The target was an integron-associated effector binding protein domain-containing protein from Bacteria candidate phyla.

Target sequence: MINKHIIGLKITTTNENNQAQEDINQLRKSFYDQANTELQTFKKEPYTYVVYTNYQGDFQQGNYDCYLGIASESTLTGFASCDIKLEKYQIFDFPYDNPQDTLEARKTIWADQSLKRAYLADLEIYDFEHNRLQIIISTIED

Starting minibinder sequence: GGKFKFKANLDLEDVKEVVKEFRKLAKKYGAKINYALYDESEKTLYVYYSFPEPNPKLEEIIENLKKEMEKYLKEFLKKKAQ

Backbone model:
């Protein structure tokens, strides 16, 4: 079971018309310009989290929320928060050096034809100190 | 390339620790772990590997690498249970 409380910045976006690419790039800039330093004191784990959740309608064209933040026991005024609880999932573990590695990891995951997504929440967990990326996909049982 | 399959009950931090050690073991044998996949519903860790350089004894090396990984995983699970 995965159980995390994430605090950080939140956007709502869509994959329609490549909107997500632009919105998430801006989210990353905002996080590192404005939030990351402030959040360090409350950081429970040495990881940066990206959380995709609250998927609406057609999962390929619908809206969803994206959080960029850290795991914490706190909730802080001025920051968004979400609670993630997953009982069924797959964990993909990749080496990580730069953002191109995230793109390659996603390609590998989407090529896995046995993957049956639940669209509850999906996480990217960056361990920059150890050059590791874990991607967690919520799944339907069998 | 190829893959190994290991039955185990692992949480998120266990997978991180086990795969970290598996990468060290693979390097010792001249292999690269391209990625690992833990399927929670199957309780199964898949390890996808490749050998960047040819080796005439590759089949023997693969078997020895798998055995070392199995040994480490069994010891890891014993320690966690206690």

All structures and changes in binding described here were computed rather than measured.

The first variant carried L12H in the binder's first helix, where Leu12 lay against the target's Ile91, Ile125 and Ile136. Predicted affinity fell, and the starting design was retained. No reliable bound arrangement emerged, but a polar imidazole was probably a poor substitute for leucine among these aliphatic side chains.

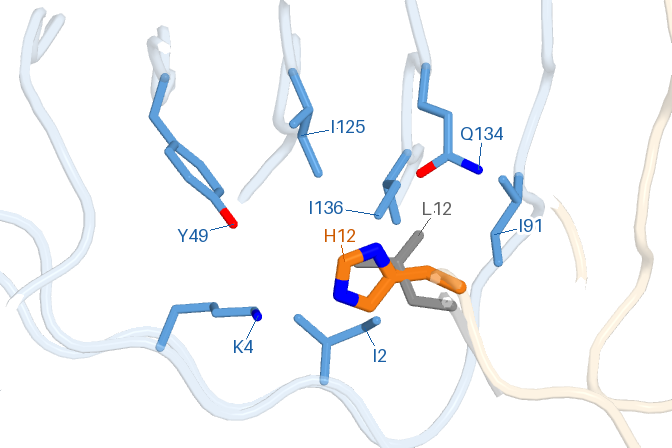
L12H is shown with the old side chain in gray, the new one in orange and target residues, including Ile91, Ile125 and Ile136, in blue. Only one of the repeated predictions is pictured each time, with dashes for its possible hydrogen bonds; the text follows the consensus of the predictions, so the two can differ.

L12E placed a carboxylate at the same position, where leucine had met the target's isoleucines. Computed binding went down sharply. The complex again could not be modelled with confidence. Burying a charge in a nonpolar patch costs even more than burying a neutral polar group, which may explain the steeper decline.

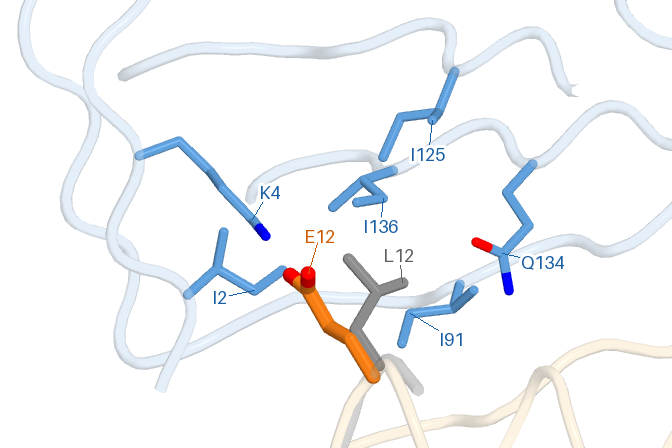
L12E is overlaid on the earlier design's pose, near the target's Ile91, Ile125 and Ile136.

In the binder's second strand, Tyr35 rested on the target's Phe92, Phe94 and Thr108, and Y35W enlarged its ring system. The predicted effect was strongly negative. The binder's placement became uncertain, so the cause could only be inferred: the indole may have been too bulky for the space.

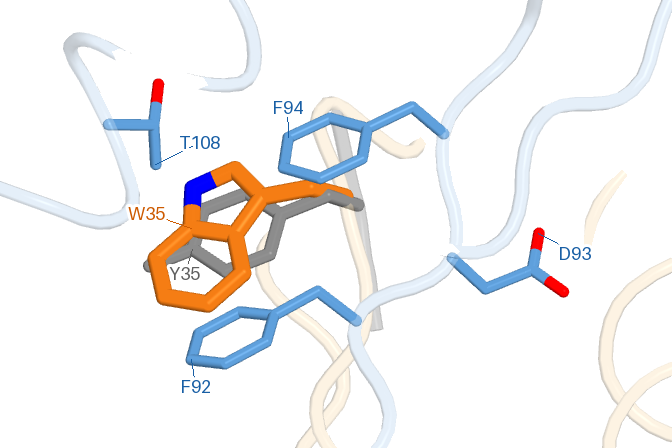
Y35W is shown beside the target's Phe92, Phe94 and Thr108.

K16F changed a first-helix lysine that touched the target's Tyr47 and Gln134 and was hydrogen-bonded to the latter. Predicted affinity rose substantially, and this variant became the best design so far. Phe16 gave up that bond but packed against Tyr47, Gln134 and now Arg132, to which its backbone also formed a hydrogen bond. A rigid ring probably covered this surface better than a flexible chain, and it removed a positive charge from the neighborhood of the target's arginine.

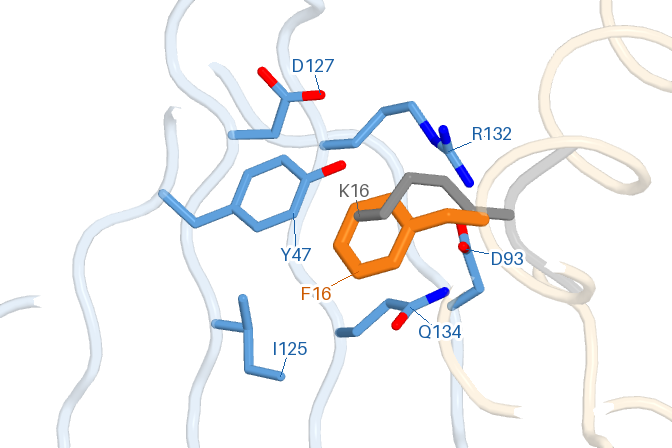
K16F is shown with the target's Tyr47, Arg132 and Gln134.

With Phe16 in place, Y35H put a smaller ring where the binder's tyrosine spanned the target's Phe92, Phe94 and Thr108. The mutation was expected to hurt binding and was discarded. His35 still reached Phe94 and Thr108 but no longer Phe92, suggesting that imidazole was too small or too polar to cover the patch.

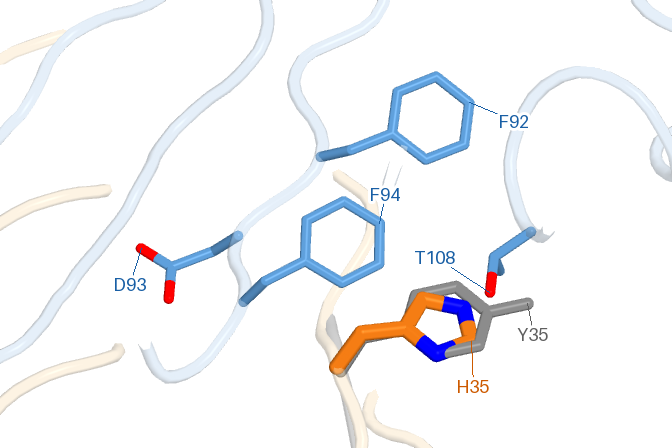
Y35H is shown near the target's Phe92, Phe94 and Thr108.

Val15, also in the binder's first helix, sat against the target's Ile91. When V15K replaced it with a long, charged side chain, predicted affinity was much lower. The prediction gave no dependable pose. Lysine would plausibly have had to shed its surrounding water to occupy this hydrophobic site.

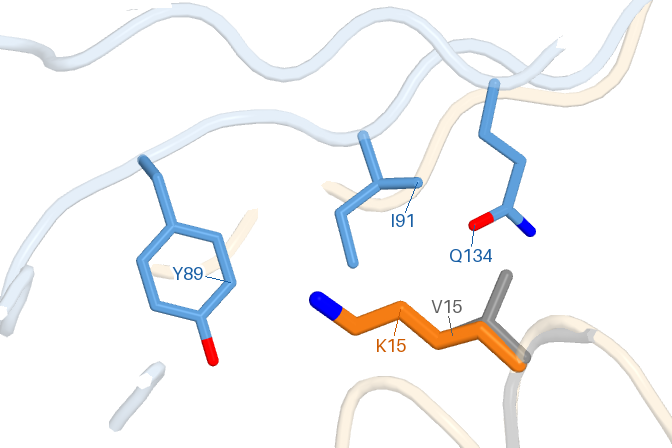
V15K is superimposed on the earlier design's pose, with the target's Tyr89, Ile91 and Gln134.

V15Q offered a neutral amide in place of the same valine next to the target's Ile91. Computed binding dropped steeply, and the docking geometry was once more uncertain. Charge alone therefore seemed insufficient to explain the lysine result. Both replacements were longer and more polar than valine, and either property could have been responsible.

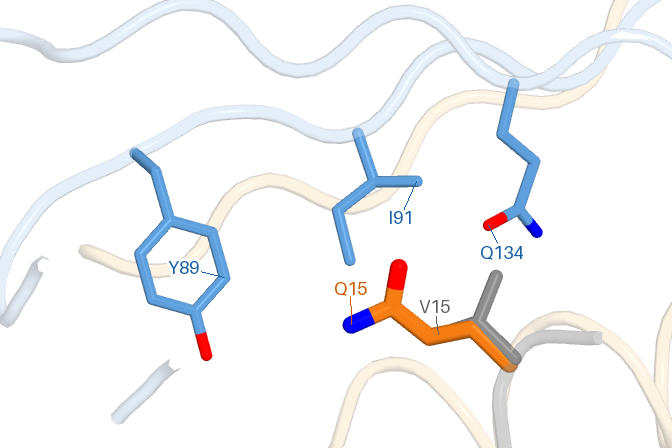
V15Q is laid onto the earlier design's pose, near the target's Tyr89, Ile91 and Gln134.

L37T shortened a residue of the binder's second strand that contacted the target's Gln90 and Phe92. Predicted affinity was essentially unchanged, so leucine stayed. Thr37 still touched Phe92 and formed hydrogen bonds to Gln90 and the backbone of Ile91, while the binder's Asp39 lost its own bond to Gln90. The gains and losses appeared to cancel.

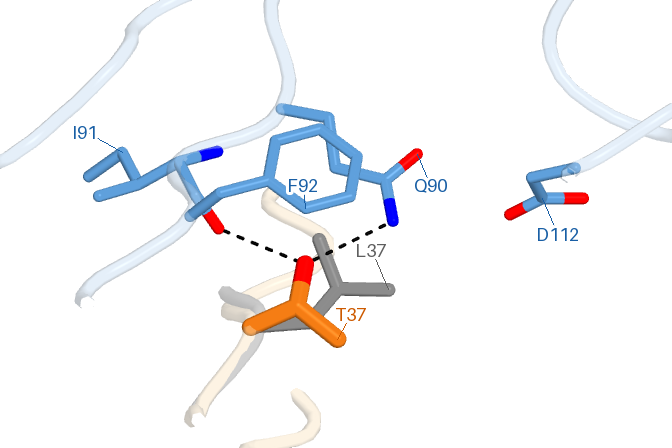
L37T is shown with the target's Gln90, Ile91 and Phe92.

On the same strand, N34V altered an asparagine that only grazed the target's Phe94 and Pro95. The predicted effect was negative and large. Val34 made equally marginal contact with those residues, so the interface offered no explanation, although an effect on the binder's own fold was possible.

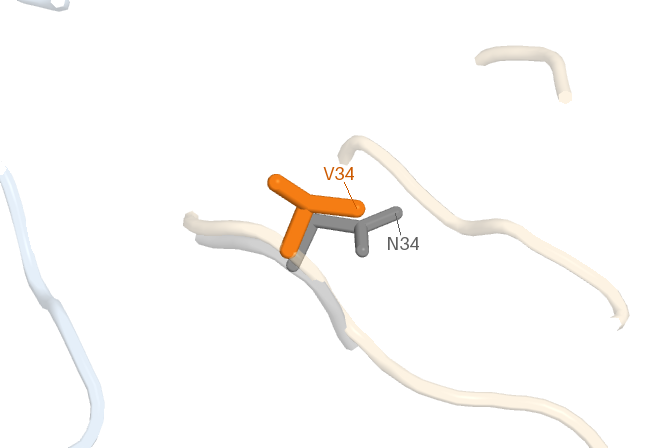
N34V is shown with no target residue close enough to be drawn.

Glu40, in the binder loop following that strand, leaned on the target's Tyr89 and shared a main-chain hydrogen bond with it. E40D shortened the side chain while preserving its charge. Computed binding hardly moved, and the mutation was not kept. Asp40 retained the packing without the hydrogen bond, which suggested that this bond alone contributed little.

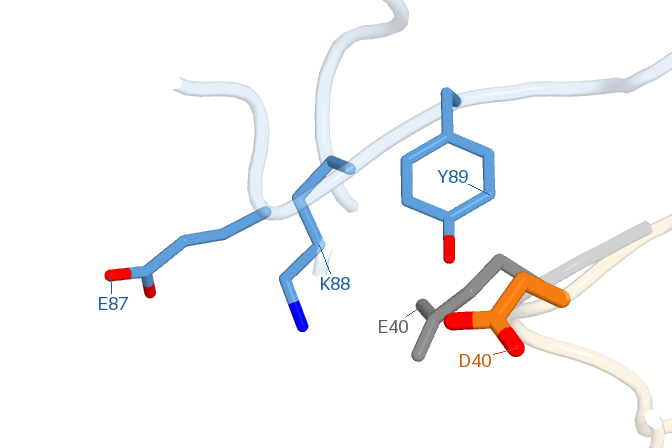
E40D is shown beside the target's Glu87, Lys88 and Tyr89.

Y38R replaced a second-strand tyrosine that packed against the target's Ile91 and paired with it backbone to backbone. The predicted effect was neutral, and the best design so far stood. Arg38 preserved both interactions, probably because the pairing needed no particular side chain and arginine's aliphatic stem could supply the packing. Elsewhere, the binder's Arg23 gained contact with the target's Pro95, and Glu40 traded its packing on Tyr89 for a backbone hydrogen bond to Gln90, against which Leu37 no longer rested.

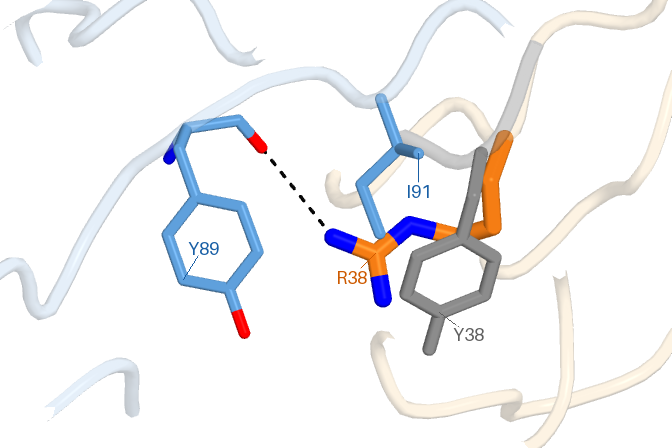
Y38R is shown with the target's Tyr89 and Ile91.

Y35L substituted a branched aliphatic side chain for the binder ring lying on the target's Phe92, Phe94 and Thr108. Predicted affinity fell markedly. Leu35 touched both phenylalanines but missed Thr108, and the binder's Phe16 lost its packing against the target's Arg132. Hydrophobicity apparently could not make up for the ring's reach and flat shape.

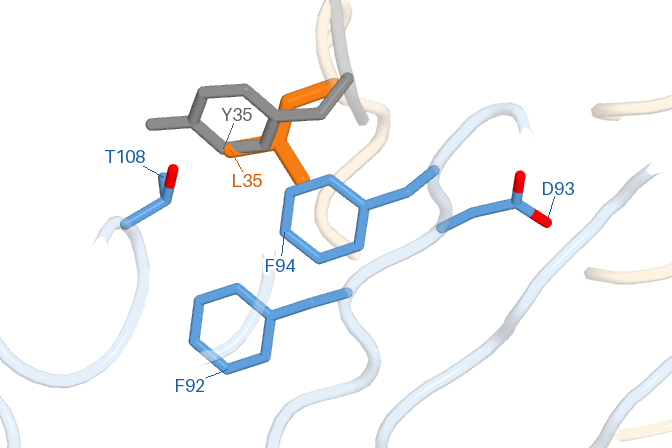
Y35L is shown near the target's Phe92, Phe94 and Thr108.

E40N introduced an amide at the loop position where the binder's glutamate packed and paired with the target's Tyr89. Computed binding went up considerably, making this variant, with Phe16 and Asn40, the best design so far. Asn40 kept the earlier interactions and added side-chain hydrogen bonds to the backbone of the target's Glu87 and Tyr89. Since the similarly sized aspartate had brought no gain, the benefit probably came from the neutral amide, which can donate hydrogen bonds to backbone carbonyls as a carboxylate cannot.

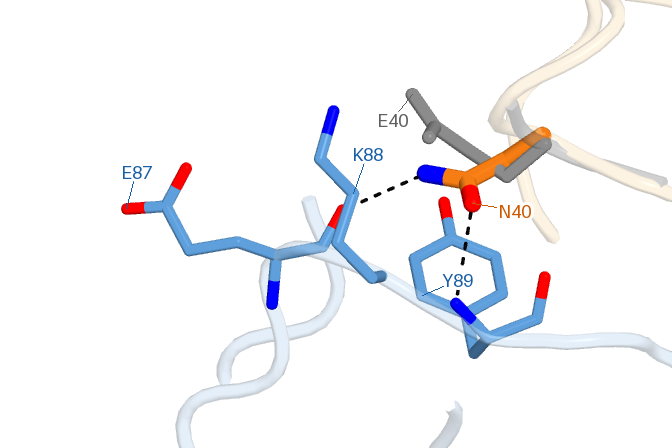
E40N is shown with the target's Glu87, Lys88 and Tyr89.

On this new background, Y35F removed only the hydroxyl from the binder residue contacting the target's Phe92, Phe94 and Thr108. Predicted affinity remained about level, and tyrosine was retained. Phe35 maintained the same contacts, although a hydrogen bond between the binder's Glu13 and the target's Tyr47 disappeared. The six-membered ring thus seemed to matter far more than its hydroxyl.

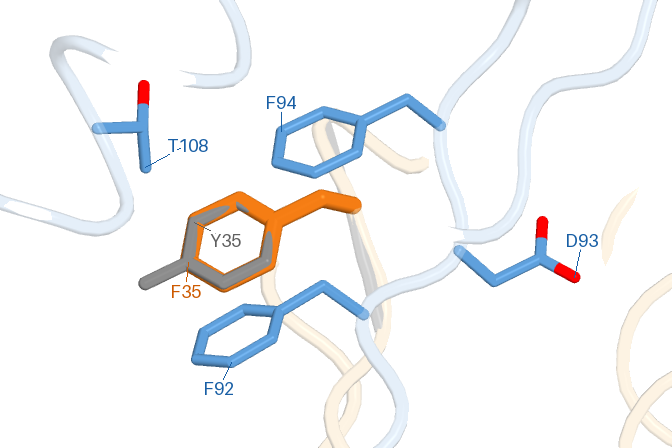
Y35F is shown beside the target's Phe92, Phe94 and Thr108.

L37F put an aromatic ring in place of the binder leucine that touched the target's Gln90 and Phe92. This was expected to hurt binding severely. Phe37 contacted Phe92 but not Gln90, and the binder's Tyr35 lost its own contact with Phe92. Given that the smaller threonine had been tolerated, the ring probably crowded the site and disturbed its neighbor on the strand.

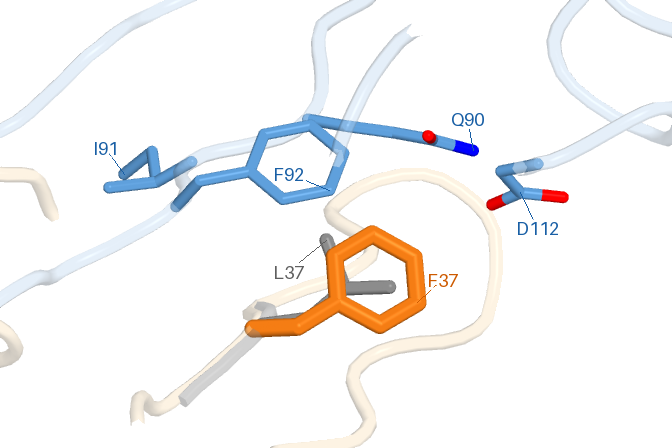
L37F is shown with the target's Gln90, Ile91 and Phe92.

Between those positions, the binder's Ala36 formed a main-chain hydrogen bond with the target's Asp93. A36Y gave it a much larger side chain, and predicted affinity was far lower. Tyr36 kept the bond and packed on Asp93, but the binder's Arg23 lost its hydrogen bond to that residue's backbone, and Glu13 lost its bond to the target's Tyr47. The ring may have intruded on space that Arg23 needed.

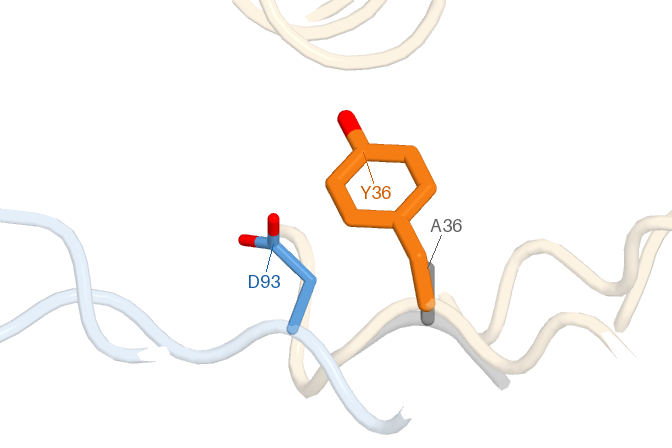
A36Y is shown next to the target's Asp93.

Y35M exchanged the binder's ring over the target's Phe92, Phe94 and Thr108 for a flexible thioether. Computed binding went down. Like leucine, Met35 reached the phenylalanines but not Thr108, again suggesting that a six-membered ring fitted best. The binder's Leu12 gained contact with the target's Ile2, while the bond from Glu13 to the target's Tyr47 was lost.

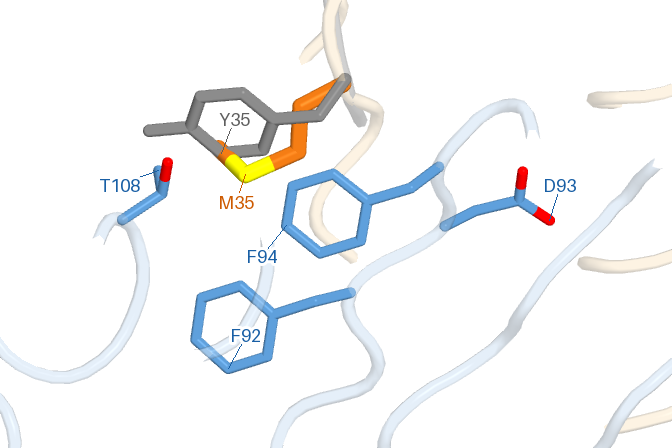
Y35M is shown near the target's Phe92, Phe94 and Thr108.

K20E reversed the charge of a first-helix lysine that made only glancing contact with the target's Arg132. The predicted effect was positive, and the mutation was kept. Glu20 formed a salt bridge with Arg132, probably turning a mild repulsion into an attraction. The gain came despite loss of the hydrogen bond between the binder's Glu13 and the target's Tyr47.

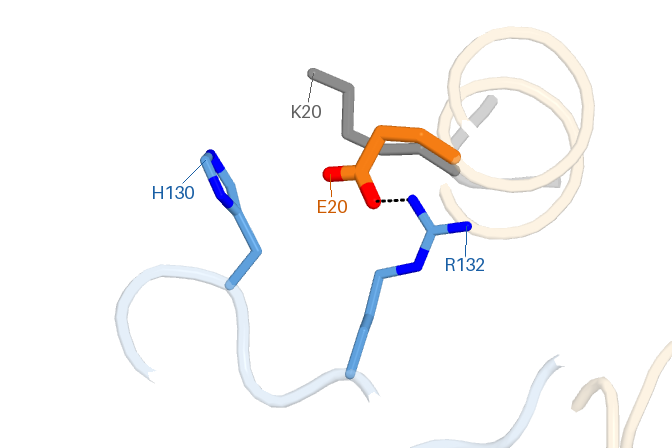
K20E is shown with the target's His130 and Arg132.

The best design overall combined K16F, E40N and K20E. Its interface was modelled with confidence, and its predicted affinity was much higher than that of the starting design.

Final sequence: GGKFKFKANLDLEDVFEVVEEFRKLAKKYGAKINYALYDNSEKTLYVYYSFPEPNPKLEEIIENLKKEMEKYLKEFLKKKAQ

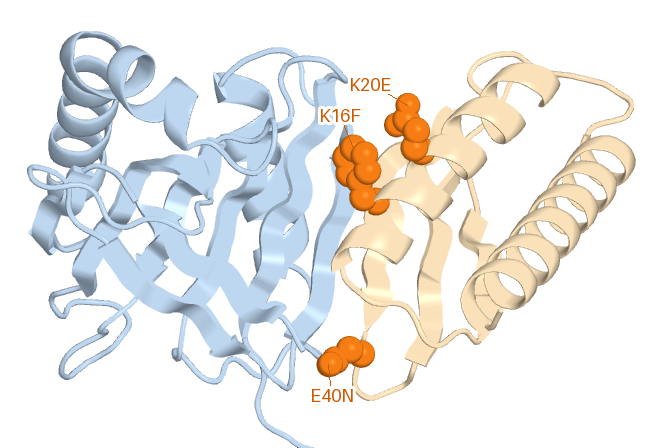
The whole final complex is shown with the target in pale blue, the binder in pale orange and the side chains that differ from the start as orange spheres.

Taken together, the predictions favored a binder that paired a strand with the target's Tyr89 to Asp93 segment and laid a helix over the adjoining surface. On the helix, they favored nonpolar Leu12 and Val15 against the target's Ile91 and nearby isoleucines, phenylalanine at 16 against Tyr47, Arg132 and Gln134, and glutamate at 20 facing Arg132. The binder's Arg23, which was never varied, supplied a salt bridge to the target's Asp93.

On the strand, the predictions favored tyrosine or phenylalanine at 35 to span the target's Phe92, Phe94 and Thr108, a small residue at 36, and leucine or threonine at 37, while 38 accepted either tyrosine or arginine. In the following loop, asparagine at 40 was preferred to either acid for bonding to the target's backbone. The changes to avoid, by the same predictions, were polar or charged residues at 12 and 15, tryptophan, histidine or non-aromatic side chains at 35, bulky rings at 36 and 37, and valine in place of Asn34.